# A helical minibinder against a TIGR02444 family protein

The binder covered a largely helical surface of a TIGR02444 family protein from a Pseudomonadota bacterium, where a stretch near the N-terminus lay alongside a much later part of the chain. The patch mixed tryptophan, leucine and glycine with charged side chains, many of them acidic. All structures and binding effects described here were computed, not measured.

Target sequence: MNELPAHPFWGWSLEIYGRPGVEETLLDLQDRLGLDVNLLLFACWTGATGRGRLAGGEWTRLIDGTADWRANVVEPLRAIRRHLKDLGDKPGATALYETIKALELEAEHAAQLAIACMATDIGESDVAAAIQIADASANLEGCIAAAGLSLSDGDRALLISLARGCCGCPQA

Starting binder: MKSARELVREAAESGSASAAKRMLFREPELFREAKRQILADGEEGEREMERLMDLFLEALKKEGYSEKALDATRYYAKSLV

Here is the predicted structure of the unmutated complex.
Amino acid sequence: MNELPAHPFWGWSLEIYGRPGVEETLLDLQDRLGLDVNLLLFACWTGATGRGRLAGGEWTRLIDGTADWRANVVEPLRAIRRHLKDLGDKPGATALYETIKALELEAEHAAQLAIACMATDIGESDVAAAIQIADASANLEGCIAAAGLSLSDGDRALLISLARGCCGCPQA
Amino acid sequence: MKSARELVREAAESGSASAAKRMLFREPELFREAKRQILADGEEGEREMERLMDLFLEALKKEGYSEKALDATRYYAKSLV
Repeated sequence: MNELPAHPFWGWSLEIYGRPGVEETLLDLQDRLGLDVNLLLFACWTGATGRGRLAGGEWTRLIDGTADWRANVVEPLRAIRRHLKDLGDKPGATALYETIKALELEAEHAAQLAIACMATDIGESDVAAAIQIADASANLEGCIAAAGLSLSDGDRALLISLARGCCGCPQA
Repeated sequence: MKSARELVREAAESGSASAAKRMLFREPELFREAKRQILADGEEGEREMERLMDLFLEALKKEGYSEKALDATRYYAKSLV
């Protein structure tokens, strides 16, 4: 309960996820390309907060260090949740659906915390929005390249749009 | 003059998505303190906290947050300590 402390990345992610087009873009990249939404958000967060760019070796380390949790905890919980939704009126299915959904959210939170804790500690800084977007875009490409994927021109445009959607914070 | 709980109550009752985002995501320390103050009232405080969260989530829903995003936000706010 109080063993998963708040981290700025997590609250930032939730605010960003509600921005127009961001959720849809992240889900498209997940569903079509198999990308980890939490790593994509971290790529954007690092740029958006002025932390700069992570090297490709760092992206490889983050991917490798979170792959087991994603494949063996998060994705199975998601699959169970989706199956329970498809069962409709089966007795007890609604209550179990809600319980599994809560566990899936807890597993996603733990995944985000693991990413934030494993990453090299780069302090935030106040940089111009154009720099935030450029760094977020570079981080997204670095992450995807470390995942072993090549991007089409359309996918590159989509990543730039995502970086713009995640950056350019309102005045504090 | 206004306490953390008064500020959070006013933000929630305003129905404003901007106020909800500020309290939940941009000023989490103020929100955390308000939770502490409200929950000190025991069962009555828990009911009040649930009411205020419902108001925040309704405002975010009007802003366009999906059901998945709303569920994650409720979990997030609950886990702030």

Each mutant was built on the current lead, the best design up to that point. Residues belong to the binder unless marked as the target's.

## 1. p.Arg9Glu, p.Lys68Arg and p.Tyr76Arg

Arg9 had no stable contact, Lys68 grazed target Tyr17 and Glu23, and Tyr76 lay against target Trp10, Gly11 and Leu14. The modelled interaction got stronger, and this mutant became the current lead. Arg76 kept the tyrosine's partners, Arg68 sat near the like-charged target Arg78, Glu9 stayed unengaged, and Ser79 lost its packing on target Trp10. These contacts did not explain the gain.

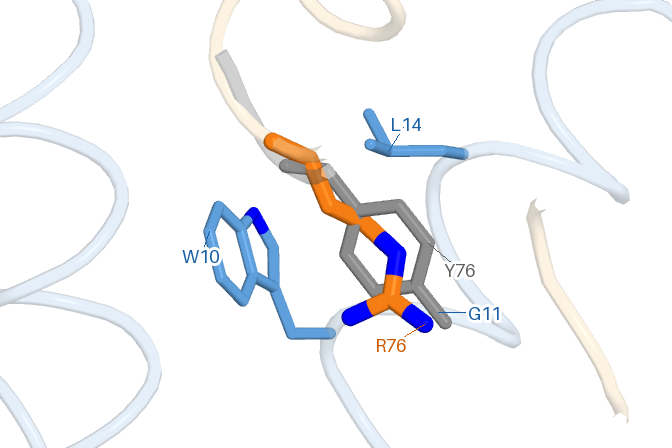
The p.Tyr76Arg swap (old side chain gray, new orange) beside target Trp10, Gly11 and Leu14 (blue). Here and below, any dashes link polar atoms that lie close in one sampled model; only those that persist from model to model count as bonds in the text.

## 2. p.Phe25Ala

Phe25, in the second helix, rested on target Leu14 and Glu15. With alanine, the modelled interaction became far weaker, and the swap was dropped. The binder could no longer be placed reliably, suggesting that the ring supplied packing that a methyl group could not.

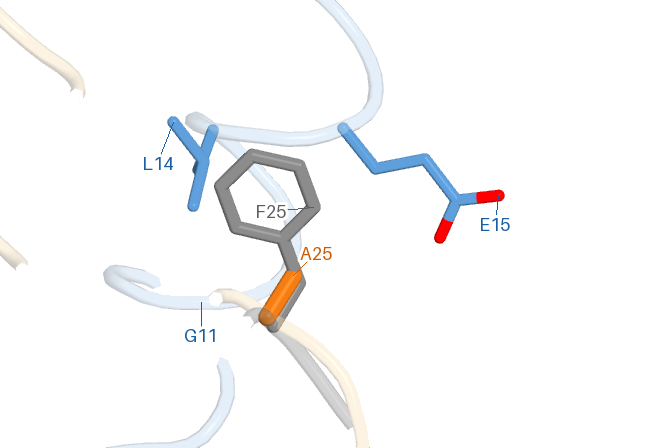
The p.Phe25Ala swap beside target Gly11, Leu14 and Glu15.

## 3. p.Phe25Glu and p.Tyr65Trp

Phe25 touched target Leu14 and Glu15, while loop residue Tyr65 lay against target Glu15 and Gly18 and hydrogen-bonded to the former's backbone. The modelled interaction was much weaker, so neither swap was kept. No dependable pose emerged. A carboxylate facing target Glu15 was a plausible cause, although the bulky tryptophan may have contributed.

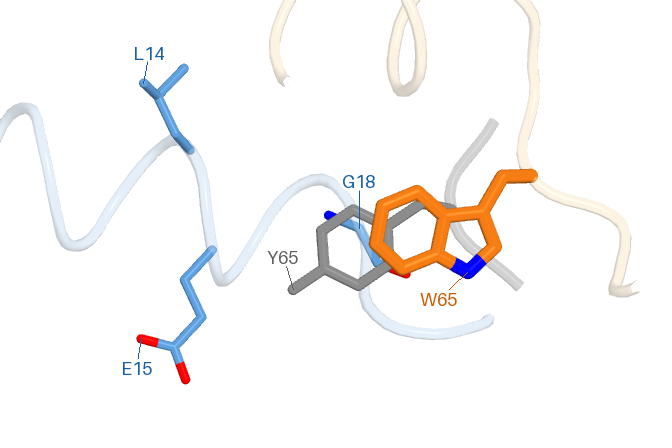
The p.Tyr65Trp swap with target Leu14, Glu15 and Gly18.

## 4. p.Tyr65Phe and p.Val81Asn

Tyr65 bonded to the backbone of target Glu15 and covered target Gly18; the terminal Val81 had no lasting contact. This pair strengthened the modelled interaction and was carried forward. Phe65 kept only the glycine contact, and Asn81 remained unengaged. Elsewhere, Tyr75 gained a hydrogen bond to target His109, and Arg76 left target Gly11. The backbone bond was apparently dispensable, but neither swap could be credited alone.

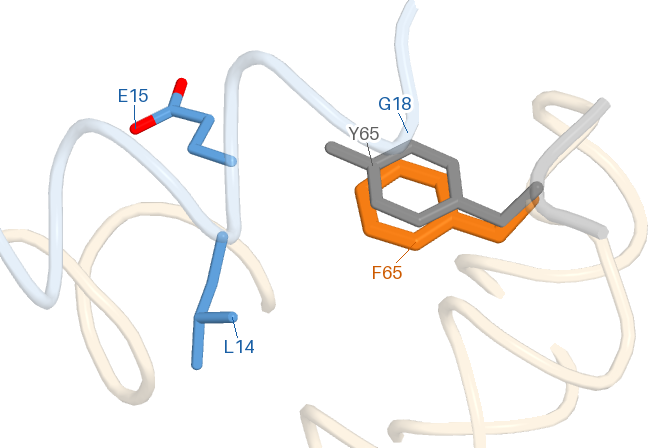
The p.Tyr65Phe swap with target Leu14, Glu15 and Gly18.

## 5. p.Phe65Tyr, p.Arg68Gln and p.Asp71Arg

Phe65 covered target Gly18. In the fifth helix, Arg68 now formed salt bridges with target Glu104 and Glu108, near target Arg78 and Arg81, and Asp71 paired with target Lys101. The modelled interaction weakened sharply, and the current lead stood. Tyr65 regained its backbone bond, Gln68 only grazed the target, and Arg71 reached target Glu98 but faced the positive target Lys101. Losing the original charge pairs probably outweighed the new contacts.

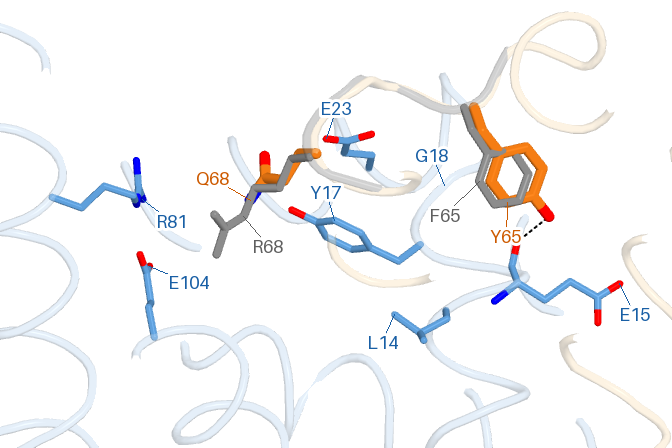
The p.Arg68Gln and p.Phe65Tyr swaps among target residues including Glu15, Tyr17, Gly18 and Glu104.

## 6. p.Glu46Lys

Glu46, in the fourth helix, had no persistent target contact. The modelled interaction was essentially unchanged, and the swap was not adopted. Lys46 also stayed off the interface, which likely explained the tolerance. The links from Arg68 to target Glu104 and from Tyr75 to target His109 disappeared without evident cost.

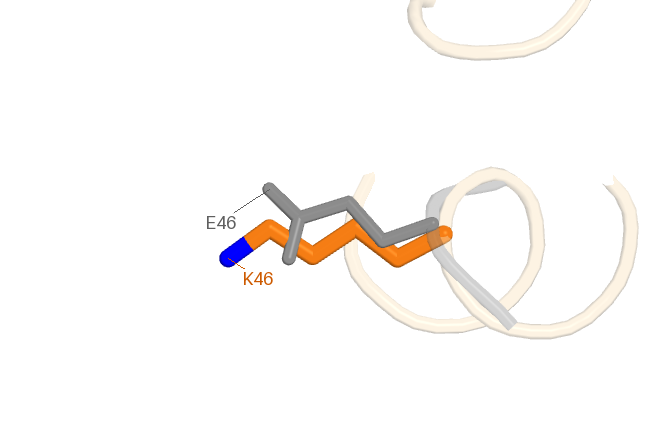
The p.Glu46Lys swap, with no target residue near enough to draw.

## 7. p.Arg76Ala

Arg76, in the fifth helix, lay across target Trp10 and Leu14. Shortening it made the modelled interaction far weaker, so arginine stayed. Ala76 reached only the tryptophan, and Phe25 lost a contact with target Gly11. The position seemed to need a side chain long enough to reach the leucine, as both tyrosine and arginine had.

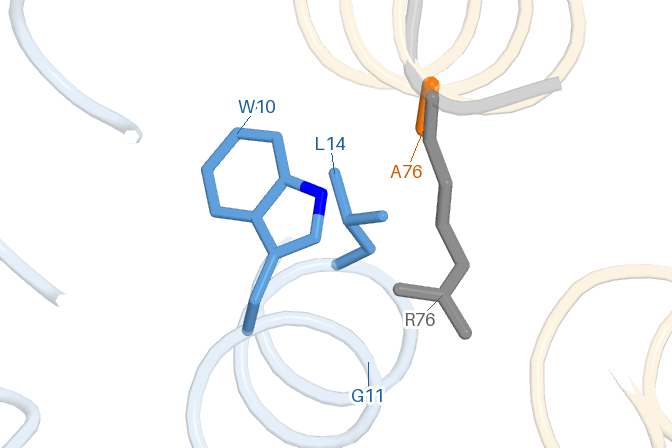
The p.Arg76Ala swap beside target Trp10, Gly11 and Leu14.

## 8. p.Gly64Ser and p.Arg68Lys

Loop residue Gly64 brushed target Gly18, and Arg68 bridged target Glu104 and Glu108. A weaker modelled interaction ruled this mutant out. Ser64 bonded to the backbone of target Gly18 and touched target Pro20, while Lys68 packed against and hydrogen-bonded to target Tyr17. These additions may not have compensated for the lost salt bridges and for Tyr75 leaving target His109.

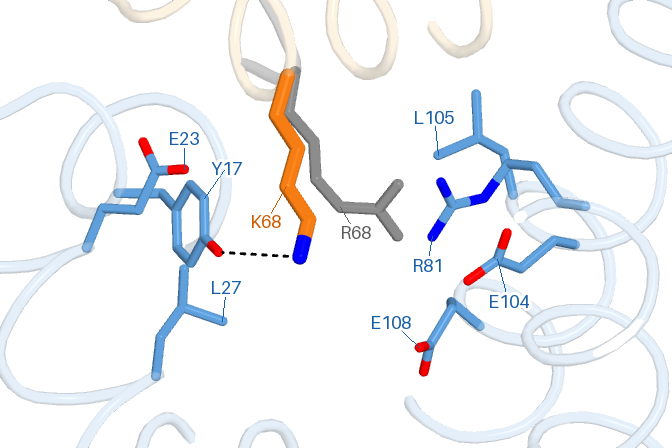
The p.Arg68Lys swap among target residues including Tyr17, Glu104 and Glu108.

## 9. p.Asp71Arg

Asp71 packed against target Lys101 and formed a salt bridge with it. Reversing this charge alone left the modelled interaction much weaker, and aspartate was retained. Arg71 still touched the lysine, presumably turning attraction into repulsion. Arg68 also traded target Glu104 for target Glu23. This swap could account for much of the loss in mutant 5.

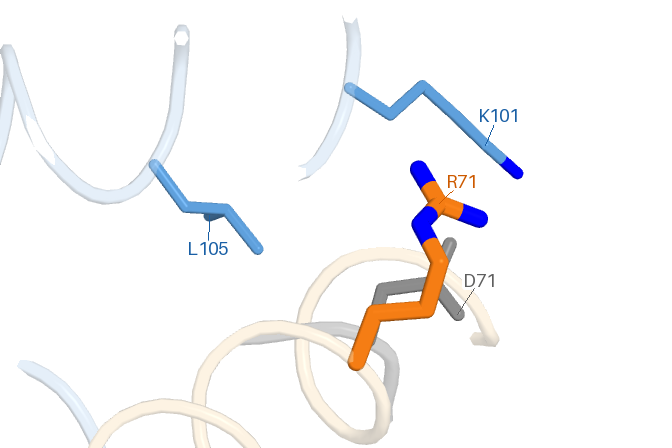
The p.Asp71Arg swap beside target Lys101 and Leu105.

## 10. p.Lys21Arg

Lys21, in the second helix, leaned on target Glu15. The modelled interaction got far weaker, and the swap was discarded. Arg21 bonded to that glutamate's backbone instead, while Phe25 lost target Gly11 and Arg76 lost target Trp10. Although the charge was preserved, the broader guanidinium group may have nudged the binder out of register.

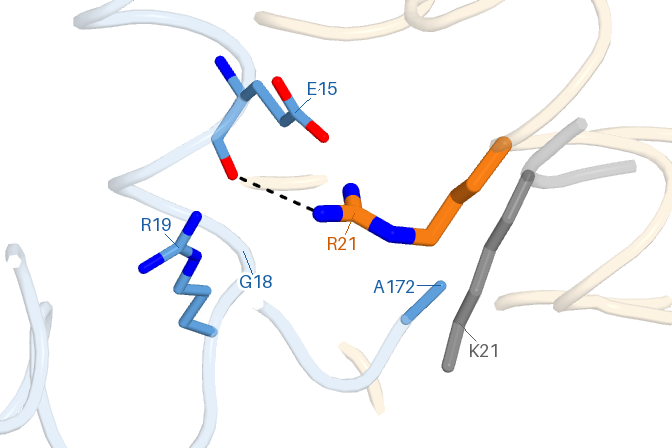
The p.Lys21Arg swap, with the old binder overlaid on the new pose, near target Glu15, Gly18, Arg19 and Ala172.

## 11. p.Phe25Asn, p.Glu29Gly and p.Arg32Lys

Phe25 covered target Gly11, Leu14 and Glu15. In the third helix, Glu29 had no stable partner and Arg32 skimmed target Ala6. Together the swaps greatly weakened the modelled interaction, and none was kept. Asn25 held only target Gly11, Gly29 stayed unengaged, and Lys32 skimmed target Glu3. Loss of the ring was again the likely problem, though glycine could also have loosened its helix.

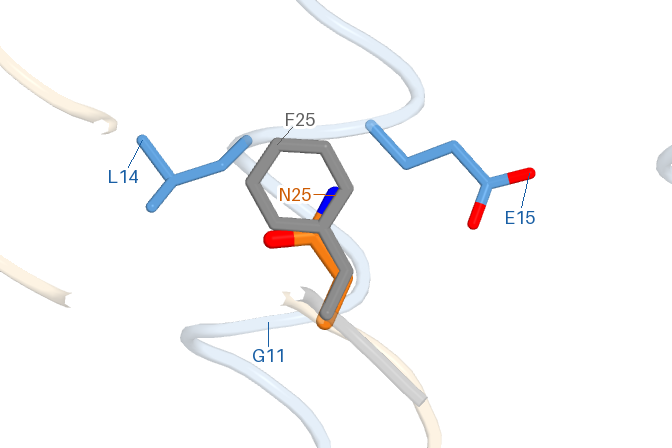
The p.Phe25Asn swap beside target Gly11, Leu14 and Glu15.

## 12. p.Phe25Tyr, p.Phe65Arg and p.Arg68Gln

Phe25 lay on target Gly11, Leu14 and Glu15, Phe65 covered target Gly18, and Arg68 paired with target Glu104 and Glu108. The modelled interaction came out weaker, leaving the current lead in place. Tyr25 lost target Gly11, Arg65 added backbone bonds to target Leu14 and Glu15, and Gln68 exchanged the salt bridges for a hydrogen bond to target Tyr17. Keeping a ring at position 25 may have limited the damage.

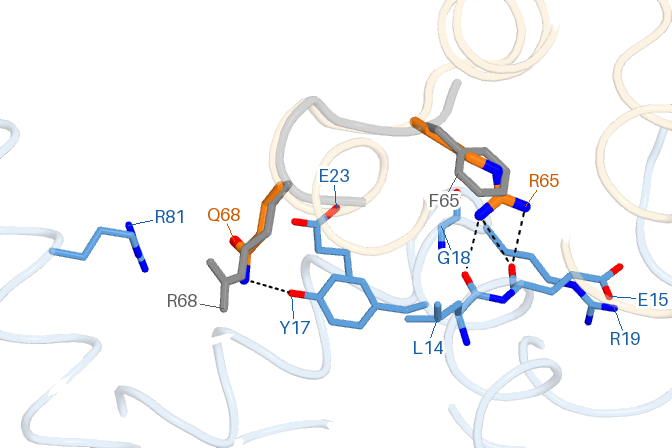
The p.Arg68Gln and p.Phe65Arg swaps among target residues including Leu14, Glu15, Tyr17 and Gly18.

## 13. p.Arg68Tyr and p.Ser79Arg

Arg68 bridged target Glu104 and Glu108, and Ser79, further along the fifth helix, just reached target Trp10. This mutant weakened the modelled interaction and was set aside. Tyr68 packed against target Tyr17 and Leu105, and Arg79 lay on target Trp10 and paired with target Glu106. As in mutant 8, the salt bridges at position 68 vanished and Tyr75 left target His109, perhaps outweighing the gains.

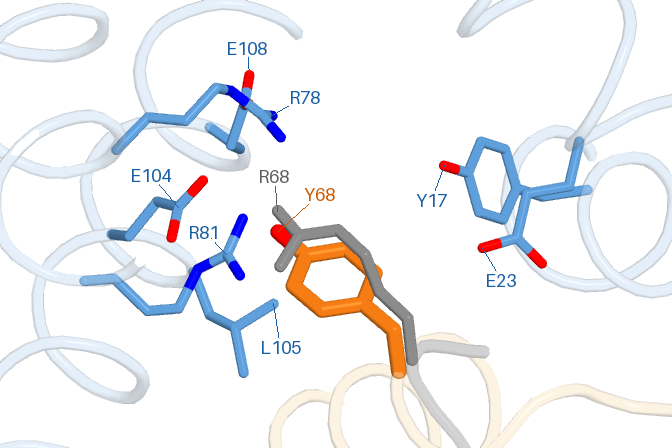
The p.Arg68Tyr swap among target residues including Tyr17, Glu104, Leu105 and Glu108.

## 14. p.Ala69Phe and p.Leu80Met

Ala69, in the fifth helix, lightly touched target Tyr17 and Gly18, and Leu80, in the tail, brushed target Trp10. The modelled interaction was far weaker, and both swaps were rejected. Phe69 pressed against target Leu14, Tyr17 and Gly18, while Met80 had no lasting contact. Lys21, Phe25 and Arg68 lost target Glu15, Gly11 and Glu104, respectively, suggesting that the new ring acted as a wedge.

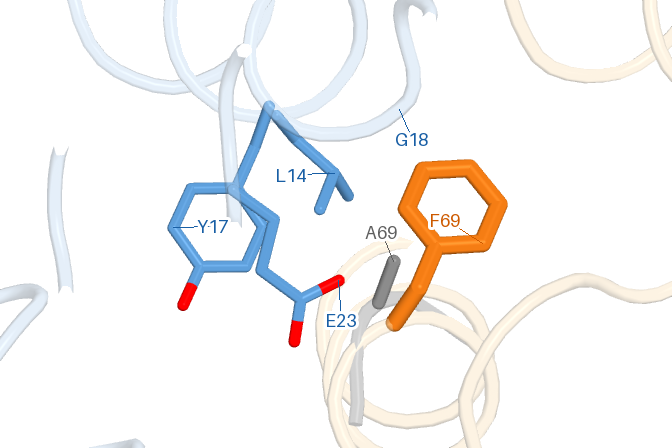
The p.Ala69Phe swap with target Leu14, Tyr17, Gly18 and Glu23.

## 15. p.Ala72Lys

Ala72, in the fifth helix, scarcely reached target Leu14 and Leu105. With lysine, the modelled interaction grew stronger, and the swap was kept. Lys72 lay along target Leu14 and Tyr17 and formed a salt bridge with target Glu108. Its hydrocarbon stem probably filled spare room while delivering a positive charge to an acidic partner.

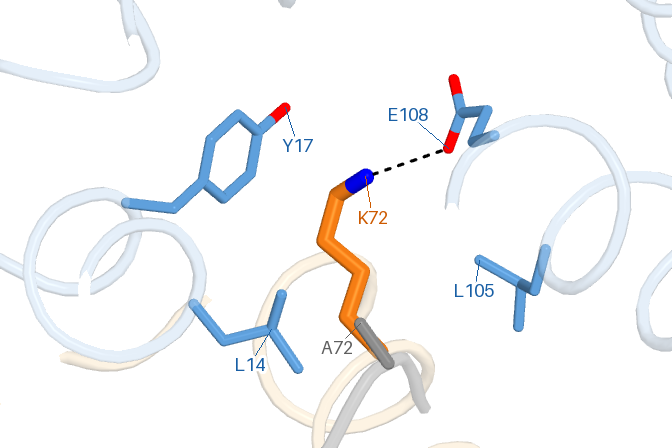
The p.Ala72Lys swap with target Leu14, Tyr17, Leu105 and Glu108.

## The final design

Mutant 15 was the best overall, with a far stronger modelled interaction than the starting binder. It carried p.Arg9Glu, p.Tyr65Phe, p.Lys68Arg, p.Ala72Lys, p.Tyr76Arg and p.Val81Asn.

Final binder: MKSARELVEEAAESGSASAAKRMLFREPELFREAKRQILADGEEGEREMERLMDLFLEALKKEGFSERALDKTRYRAKSLN

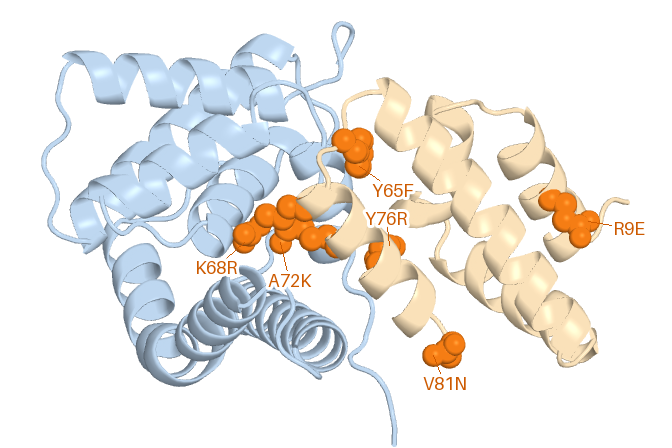
The final complex, with the target pale blue, the binder pale orange and side chains changed from the start as orange spheres.

## What the target wanted from a binder

The predictions favored an aromatic Phe25 over target Gly11, Leu14 and Glu15, and a long side chain at position 76 across target Trp10 and Leu14. They also favored matched charges, with Asp71 facing target Lys101 and Lys72 reaching target Glu108, and preferred lysine to arginine at position 21. Single swaps supported each of these preferences.

Evidence for Phe65 over target Gly18, Arg68 near target Glu108 and a small residue at position 69 came only from combined swaps. Other contacts were present at both start and finish but never tested directly: Arg26 with target Glu15, Ser66 with target Glu23, and Tyr75 against target Trp10, Leu105, Glu106 and His109.

The predictions argued against removing the ring at position 25, truncating position 76, placing a positive charge at position 71 and, less certainly, adding bulk at position 69. They generally disfavored new contacts that came at the expense of established packing and charge pairs.